# Mutating a nanobody against a Spirosoma YdhG-like protein

The target was a YdhG-like domain-containing protein from Spirosoma.

Target sequence: MDKTTRTQFTTVDEYIAAQPESTHATLQQIRQIIRQAAPDVEELISYQMPGYRSDGKLIWFAAAKHHYGIYVVPAILNEFNDRLSAYTMTKSAIHIPLDAPIPADLLTEIVRYGVQKNQEQKLIKQQAKKR

Starting nanobody, numbered sequentially: QVQLVESGGGSVQAGGSLRLSCAASGQTSDIFSMGWFRQAPGKEREGVAALEGLFGDTYYADSVKGRFTVSLDNAKNTVYLQMNSLKPEDTALYYCAALTGLGEMALNADGVNYWGQGTQVTVSA

Structure prediction before any mutation:
């Protein structure tokens, strides 16, 4: 079966509109948590999912069949393992059941930490590139 | 449209090694995950190993963990499966698989969008 008929999302609004209606409010909630935690973040679509960059890769999210997936750089996500023990996890993803609340405070902290770490890496690179 | 071309299958004695390759072509920028499934005679197709492109996460079936390694050459859009310490139980038809967009769980066949033709691996005692 040919599955290459692409639904080409160019904005996160288009992405959310294409998802099941029951997920729209939660997807907008995840989006707003990220944008409020990182006001200067770049919002984009890649891998056909909403993604965010701030001096590098930061966070992506999507709705799957049975969960929301929140994807974070593994080095950043590892700093929060103690507080994520209630969730099904991969090395880079938090899986939140569709009927479970979004952990807004924790997600905010993850995003802020990621922004800080990316900025620190940028500054290290700039200092290393002396003349 | 994504095409998957497998190679590297063959026959080997127990304890030997093989390396499978799967080259992806077409609209490969949409691929979220690539991996390997296998099907032995009389059994259901099962996930073996997978790699997600976003952050490079890998997944392995318990039966192959420590013996098989999945890897990706981004420049060639090619996923590899290095199979070491092969056992007769590894005898199967091995399929390359690609998912476009978010799937449920790595190694779950239900989310696969593209399959290769399969390459036979036979491990003799």
């Amino acid at each position: 079966m040919d599955k290459t008929t692409r639904t080409q999302f160019t904005t996160v609004d288009e992405y959310i509109a294409a998802q099941p209606e029951s997920t729209h409010a939660t997807l907008q909630q995840i989006r707003q948590i990220i944008r409020q935690a990182a006001p200067d973040v770049e919002e984009l679509i890649s891998y056909q999912m909403p993604g965010y960059r701030s001096d590098g890769k930061l966070i992506w999210f999507a709705a799957a069949k049975h969960h929301y997936g929140i994807y974070v750089v593994p080095a950043i996500l590892n700093e929060f393992n103690d507080r994520l023990s209630a969730y099904t996890m991969t090395k880079s993803a938090i899986h939140i059941p569709l009927d479970a609340p979004i952990p807004a405070d924790l997600l905010t902290e993850i995003v802020r930490y990621g922004v800080q770490k990316n900025q620190e890496q940028k500054l290290i690179k700039q200092q290393a590139k002396k003349r | 449209q994504v095409q998957l071309v497998e190679s590297g299958g063959g026959s080997v004695q127990a304890g030997g090694s093989l390396r499978l390759s799967c080259a992806a072509s077409g609209q490969t920028s949409d691929i979220f995950s690539m991996g390997w499934f296998r099907q032995a005679p009389g059994k259901e197709r099962e996930g073996v190993a997978a790699l997600e492109g976003l952050f490079g996460d890998t997944y392995y079936a318990d039966s192959v963990k420590g013996r098989f390694t999945v890897s990706l050459d981004n420049a060639k859009n090619t996923v590899y499966l290095q199979m070491n310490s092969l056992k007769p139980e590894d005898t199967a038809l091995y399929y390359c698989a690609a998912l476009t967009g978010l799937g449920e769980m790595a190694l779950n066949a239900d989310g696969v969008n593209y399959w290769g033709q399969g390459t036979q691996v036979t491990v003799s005692a």

All structures and binding outcomes here were computed predictions, with no experimental measurements behind them.

## Trial 1: threonine 100 to arginine, leucine 102 to proline, glycine 103 to serine, asparagine 113 to aspartate

These CDR3 mutations were predicted to be beneficial and gave the new working design. Leu102 had rested against target Ala62, Ala64 and Tyr71, whereas Pro102 lay on target Met49. Arg100 only grazed the target, Ser103 and Asp113 made no lasting contact, and binder Asp30 gained a hydrogen bond to target Gln8. No single mutation could be credited.

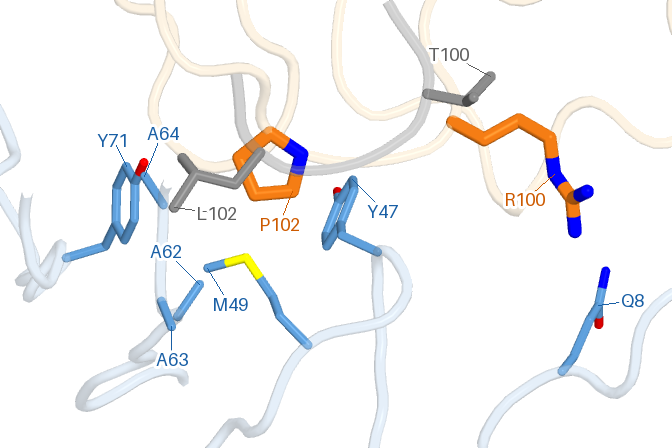
Leucine 102 to proline and threonine 100 to arginine (old side chains gray, new orange), with target Met49, Ala62 and Tyr71 (blue). Each close-up shows one of several predicted models, with close polar atoms joined by dashes; the text counts only contacts that most of the models share.

## Trial 2: phenylalanine 32 to glutamine, phenylalanine 55 to tyrosine, tyrosine 59 to tryptophan

This set was predicted to be strongly deleterious and was dropped. Phe32 had covered target Tyr47, Met49 and Tyr71, Phe55 had nestled among target Trp60, Tyr71, Val73 and Pro74, and Tyr59 had met target Thr90. Added polarity may have suited the two phenylalanine sites poorly, but the variant could not be placed reliably.

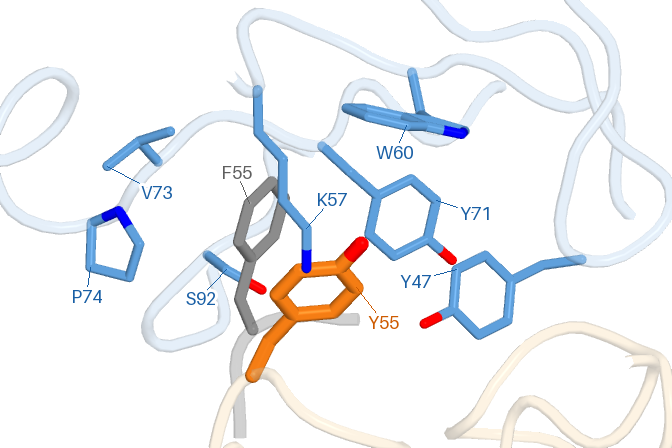
Phenylalanine 55 to tyrosine, overlaid on the earlier pose, with target Trp60, Tyr71 and Pro74.

## Trial 3: isoleucine 31 to valine, glycine 53 to arginine

The pair was predicted to be beneficial, and both were kept. Val31 brushed target Tyr47 just as isoleucine had, while Arg53 in CDR2 packed against that ring, plausibly supplying surface that glycine lacked. Binder Gly111 also gained a backbone hydrogen bond to target Lys3.

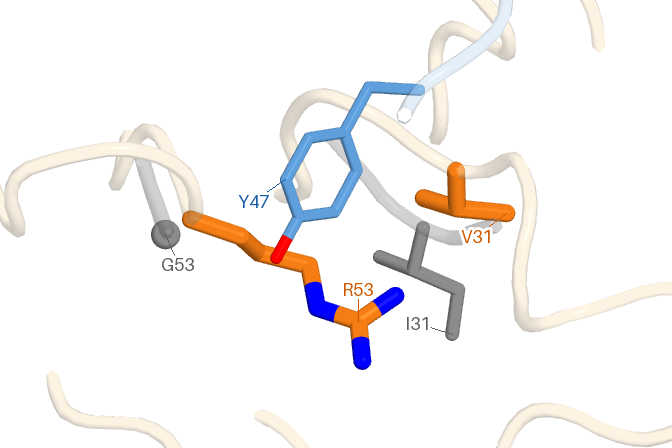
Glycine 53 to arginine and isoleucine 31 to valine, with target Tyr47.

## Trial 4: glutamate 52 to asparagine, phenylalanine 55 to glutamate, arginine 100 to glutamine, methionine 105 to asparagine

A strongly deleterious prediction left the working design unchanged. No trustworthy pose emerged. Of the replaced residues only Phe55 had made substantial contact, so placing a carboxylate in its largely hydrophobic site was the likeliest problem.

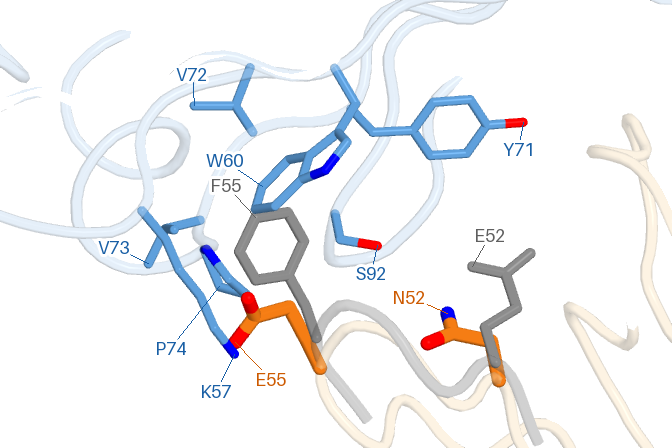
Phenylalanine 55 to glutamate and glutamate 52 to asparagine, with target Trp60, Tyr71 and Ser92.

## Trial 5: phenylalanine 32 to methionine, glycine 111 to arginine

Predicted to be severely deleterious, these mutations were discarded. Met32 in CDR1 still reached target Met49 and Tyr71 but lost Tyr47, perhaps because a flexible chain could not replace a flat ring. Arg111 gave up the backbone bond to target Lys3, and binder Pro102 came away from target Met49.

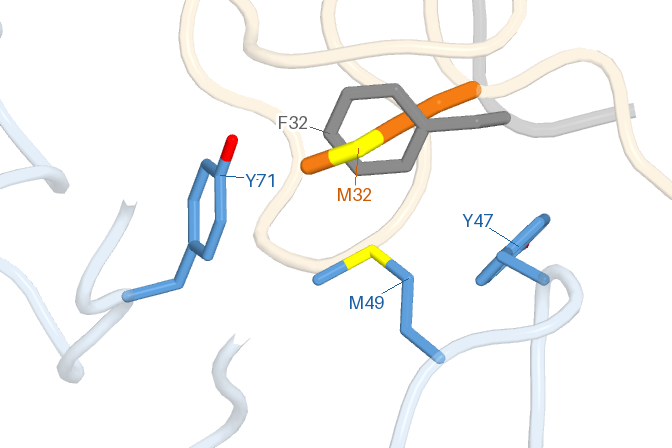
Phenylalanine 32 to methionine, with target Tyr47, Met49 and Tyr71.

## Trial 6: methionine 34 to leucine, glutamate 104 to tyrosine, methionine 105 to phenylalanine

Together these were predicted to be beneficial and joined the working design. Glu104 had only skimmed target Lys65, whereas Tyr104 packed against it, as an aromatic ring can along a lysine's methylenes. Leu34 and Phe105 made no persistent contact. Binder Arg100 settled onto target Gln48, although the bond to target Lys3 disappeared.

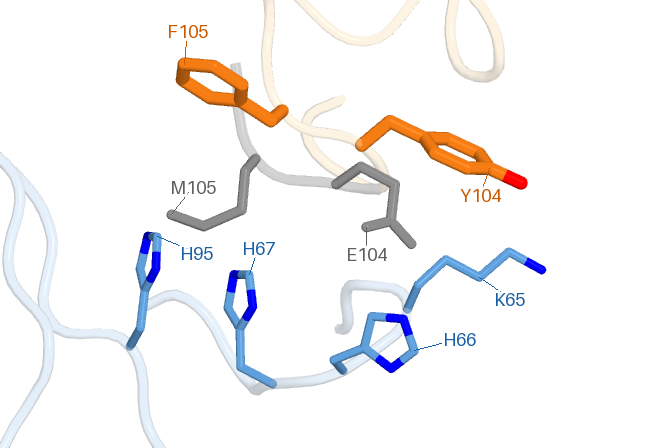
Glutamate 104 to tyrosine and methionine 105 to phenylalanine, with target Lys65, His67 and His95.

## Trial 7: aspartate 30 to histidine, glycine 101 to isoleucine

The predicted effect was strongly deleterious, and neither was kept. His30 stayed against target Gln48 but lost aspartate's hydrogen bond to it, and Ile101 scarcely reached target Ala63. The nanobody shifted, and its Asp57 lost a bond to the backbone of target Ser92. A branched residue may have distorted CDR3 where glycine had fitted.

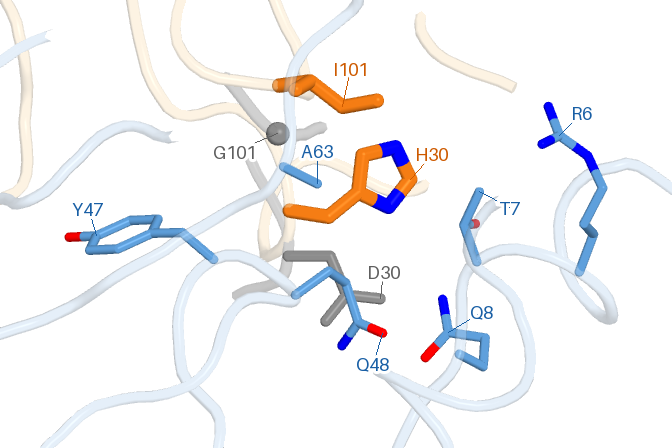
Aspartate 30 to histidine and glycine 101 to isoleucine, with target Tyr47, Gln48 and Ala63.

## Trial 8: serine 33 to alanine, phenylalanine 105 to histidine, alanine 106 to leucine

This combination was predicted to be beneficial and was carried forward. None of the old residues had steadily engaged the target, and of the new ones only His105 touched it, lightly, at His67 and His95. The benefit may have been indirect: at target Ser92, binder Glu52 gained a hydrogen bond and binder Asp57 gained packing. Meanwhile, binder Asp30 left target Gln48, and binder Phe32 left target Tyr71.

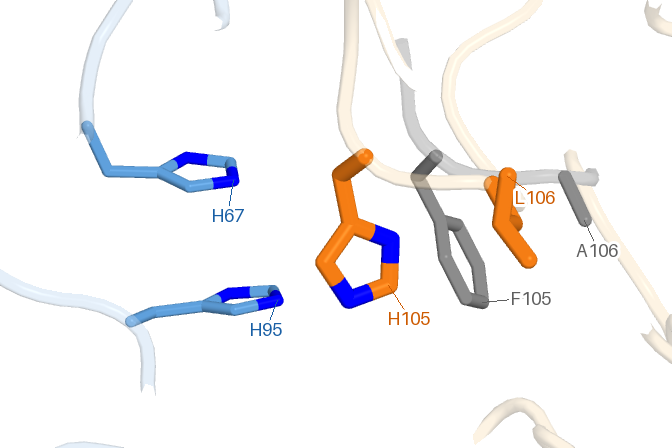
Phenylalanine 105 to histidine and alanine 106 to leucine, with target His67 and His95.

## Trial 9: aspartate 57 to valine, proline 102 to leucine

The pair was predicted to be highly deleterious and was set aside. Asp57 in CDR2 had hydrogen-bonded to target Thr90 and Ser92 and to the backbone of Lys91 and Ser92. Val57 lay against target Pro74 and Lys91, but its nonpolar side chain could replace none of those bonds, probably the main cost. The pose moved, with Leu102 keeping target Met49 and trading Tyr71 for Ala62 and Ala64.

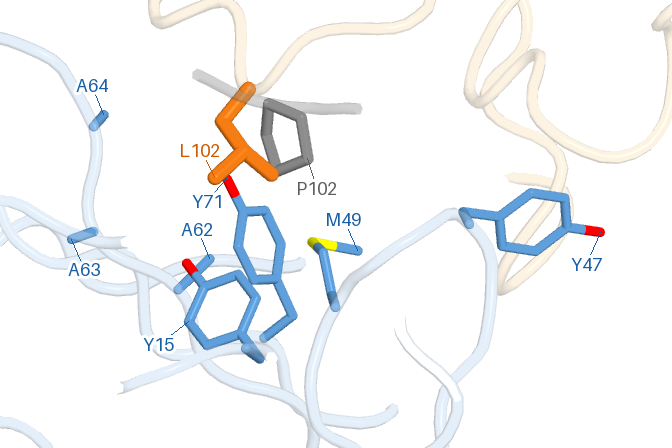
Proline 102 to leucine, with target Met49, Ala62, Ala64 and Tyr71.

## Trial 10: phenylalanine 32 to tyrosine, leucine 54 to tyrosine, serine 103 to valine

These were rejected on a strongly deleterious prediction. Leu54 had fitted against target Tyr47, Lys57 and Trp60, Phe32 against target Tyr47 and Met49, and Ser103 had hydrogen-bonded to target Arg6 and the Lys65 backbone. Two larger side chains may have crowded target Tyr47, though no dependable pose was available to show it.

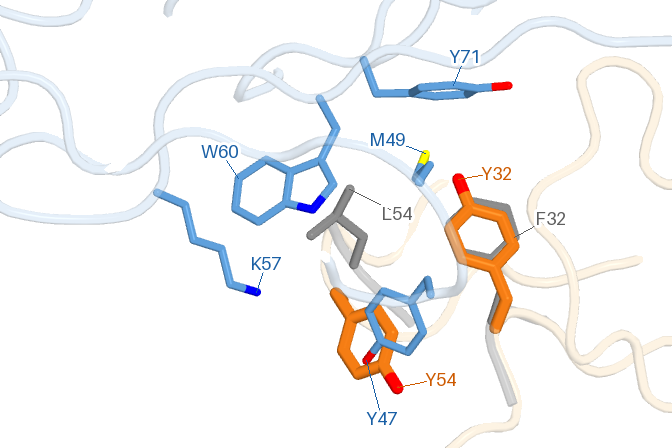
Leucine 54 and phenylalanine 32 to tyrosine, overlaid on the earlier pose, with target Tyr47, Met49 and Trp60.

## Trial 11: aspartate 57 to valine, arginine 100 to leucine, glycine 101 to asparagine

The working design stood, as this set was predicted to be severely deleterious. Val57 again forfeited aspartate's hydrogen bonds, and binder Glu52 lost its bond to target Ser92, suggesting that this polar cluster mattered. Leu100 kept target Arg6 but lost Gln48, while Asn101 found no steady partner.

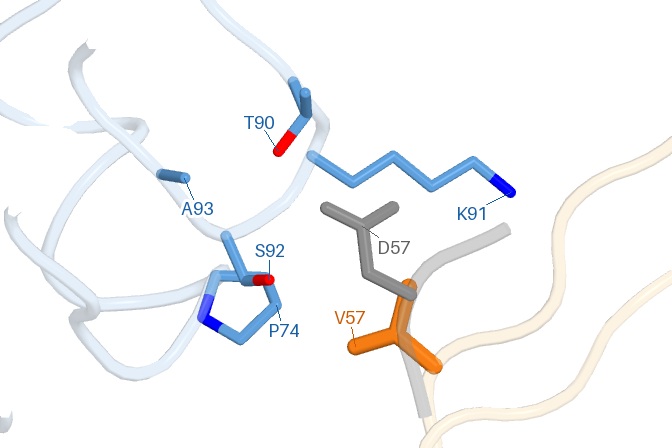
Aspartate 57 to valine, with target Pro74, Thr90, Lys91 and Ser92.

## Trial 12: leucine 99 to isoleucine, arginine 100 to leucine

A beneficial effect was predicted, and both entered the working design. Arg100 had leaned on target Gln48 and Arg6, bringing two positive charges together. Leu100 kept the Gln48 contact, presumably without that repulsion. Position 99 stayed clear of the target, but an indirect contribution could not be excluded.

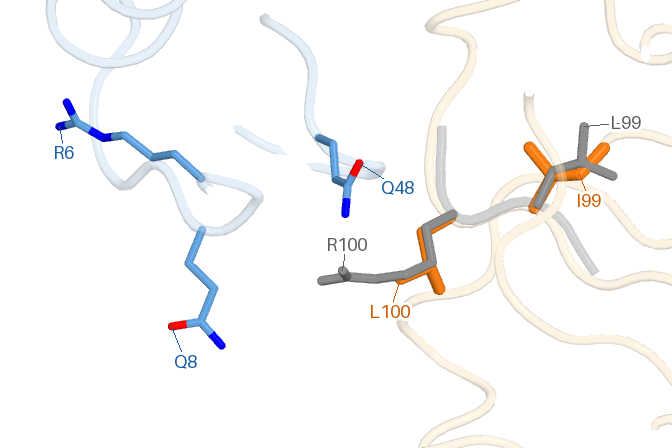
Arginine 100 to leucine and leucine 99 to isoleucine, with target Arg6, Gln8 and Gln48.

## Trial 13: phenylalanine 55 to leucine, tyrosine 104 to phenylalanine

These mutations were predicted to be strongly deleterious and were not retained. Of phenylalanine's broad site, Leu55 reached only target Trp60 and Val73, suggesting that hydrophobicity alone was insufficient. As the nanobody repositioned, Phe104 left target Lys65 for the surface around Tyr71, Ala93 and His95.

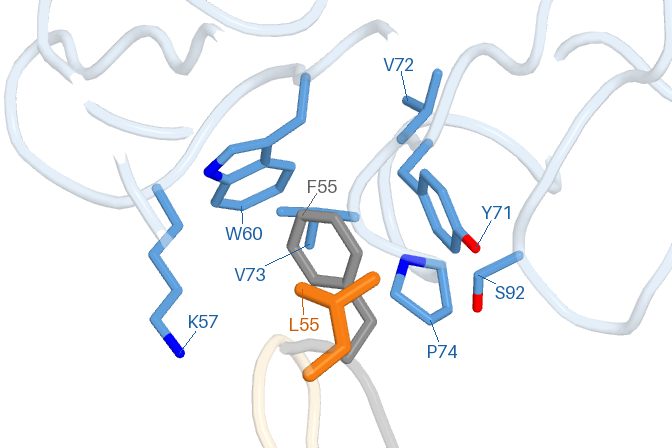
Phenylalanine 55 to leucine, with target Trp60, Tyr71, Val73 and Pro74.

## Trial 14: phenylalanine 55 to arginine, tyrosine 59 to leucine

The prediction was highly deleterious, so both were dropped. The complex could not be modelled with confidence. Arginine would have brought charge into the site filled by Phe55, a plausible cause, although removing the Tyr59 ring from target Thr90 may also have hurt.

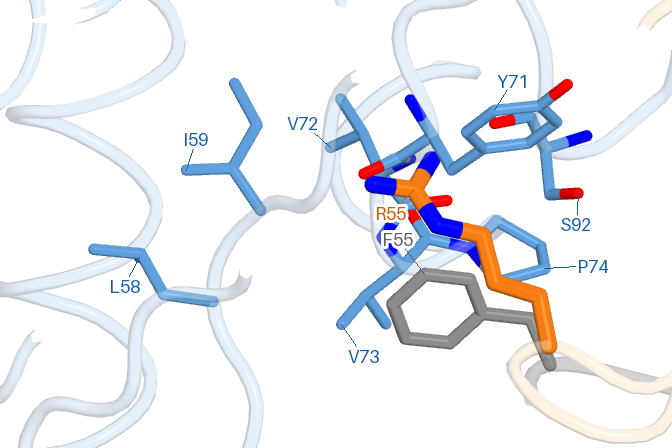
Phenylalanine 55 to arginine, overlaid on the earlier pose, with target Tyr71, Val73 and Pro74.

## Trial 15: serine 29 to tryptophan, aspartate 57 to histidine, glycine 101 to histidine

This set, predicted to be strongly deleterious, went no further. His57 abandoned the target's Thr90 to Ser92 loop for its Val72 backbone, Pro74 and Leu77, while binder Phe55 lost target Pro74. Those losses apparently outweighed new hydrogen bonds from His101 to the backbone of target Tyr47 and Gln48. Trp29, like serine, merely grazed target Tyr47.

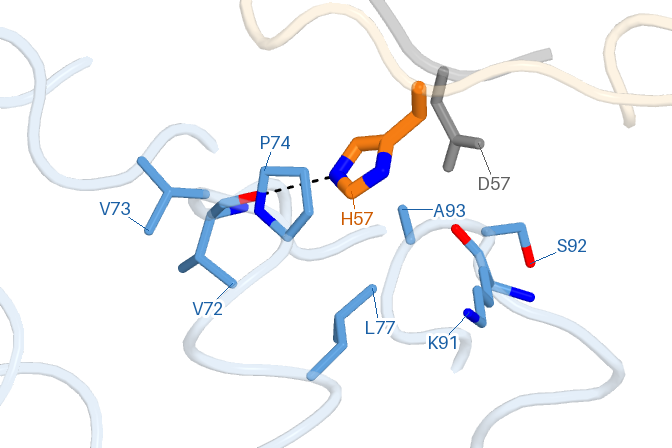
Aspartate 57 to histidine, with target Val72, Pro74, Leu77 and Ser92.

## Trial 16: aspartate 57 to threonine, glycine 101 to glutamine

A large deleterious effect was predicted, and neither was adopted. Thr57 rested on target Lys91 without reproducing aspartate's hydrogen bonds, so a hydroxyl seemed a poor substitute for the carboxylate. Gln101 only brushed target Gln48, and in the altered pose binder Ser103 lost its backbone bond to target Lys65.

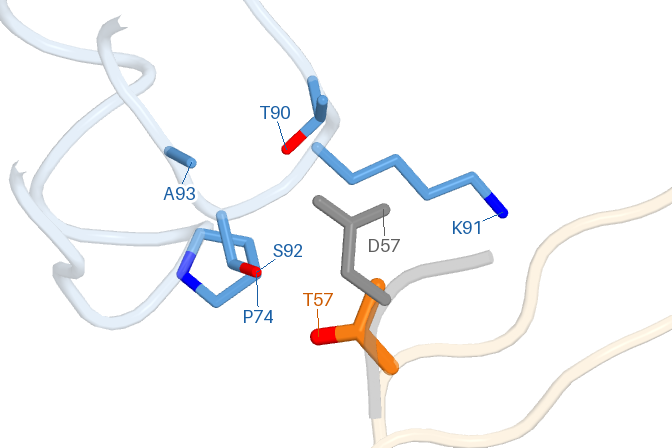
Aspartate 57 to threonine, with target Thr90, Lys91 and Ser92.

## Trial 17: glutamate 52 to valine, glycine 101 to valine, proline 102 to isoleucine

The three were predicted to be severely deleterious together and were discarded. Val52 lost the bond to target Ser92, Val101 made no stable contact, and Ile102 replaced proline's packing against target Met49 and Tyr71 with glancing contacts. The binder moved, and its unchanged Asp57 lost hydrogen bonds along the target's Thr90 to Ser92 loop, which probably compounded the damage.

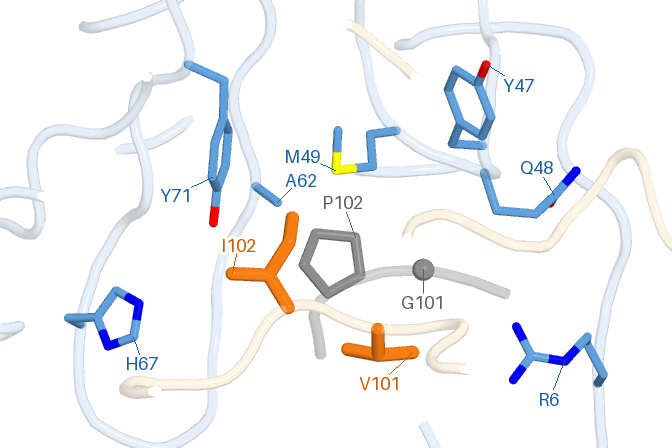
Proline 102 to isoleucine and glycine 101 to valine, with target Tyr47, Met49 and Tyr71.

## Trial 18: phenylalanine 32 to tyrosine, serine 103 to asparagine

This pair was predicted to be strongly deleterious and was left out. Tyr32 preserved the packing against target Tyr47 and Met49, while Asn103 lost serine's backbone hydrogen bond with target Lys65, and binder Asp57 no longer packed against target Ser92. These modest changes did not fully explain so large a drop.

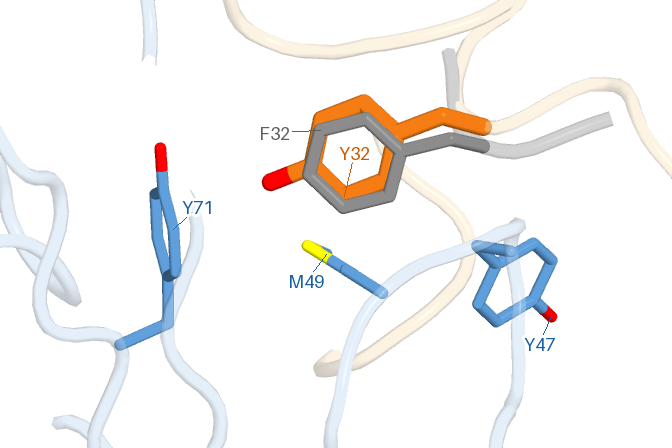
Phenylalanine 32 to tyrosine, with target Tyr47, Met49 and Tyr71.

## The final design and what the predictions favored

The best design came from trial 12 and accumulated the mutations of trials 1, 3, 6, 8 and 12, with Leu100 and His105 superseding earlier substitutions. It was predicted to be far better than the starting nanobody, and its interface was modelled confidently.

Final sequence: QVQLVESGGGSVQAGGSLRLSCAASGQTSDVFALGWFRQAPGKEREGVAALERLFGDTYYADSVKGRFTVSLDNAKNTVYLQMNSLKPEDTALYYCAAILGPSYHLLNADGVDYWGQGTQVTVSA

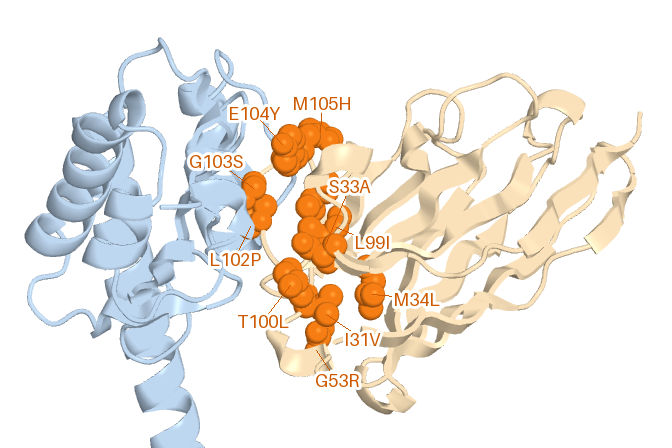
The final complex, with the target pale blue, the binder pale orange and side chains that differ from the start as orange spheres.

The predictions favored an interface built around CDR2. Binder Phe55 filled the hydrophobic site around target Trp60, Tyr71, Val73 and Pro74, beside an aliphatic Leu54. The binder's Asp57 carboxylate held the target's Thr90 to Ser92 loop, supported by Glu52 and the Tyr59 ring of the same CDR. In CDR1, Phe32 supplied a plain aromatic ring for target Tyr47 and Met49.

In CDR3, they favored an uncharged Leu100 on target Gln48, a small Gly101, Pro102 on target Met49 and Tyr71, and the Ser103 backbone and Tyr104 ring on target Lys65.

They argued against charge or a smaller side chain at binder position 55, loss of the carboxylate at 57, bulk at 101 and probably positive charge near target Arg6. Every variant replacing binder Phe32, Phe55, Asp57 or Gly101 was predicted to be strongly deleterious, though always alongside other mutations, so each position's share remained an inference.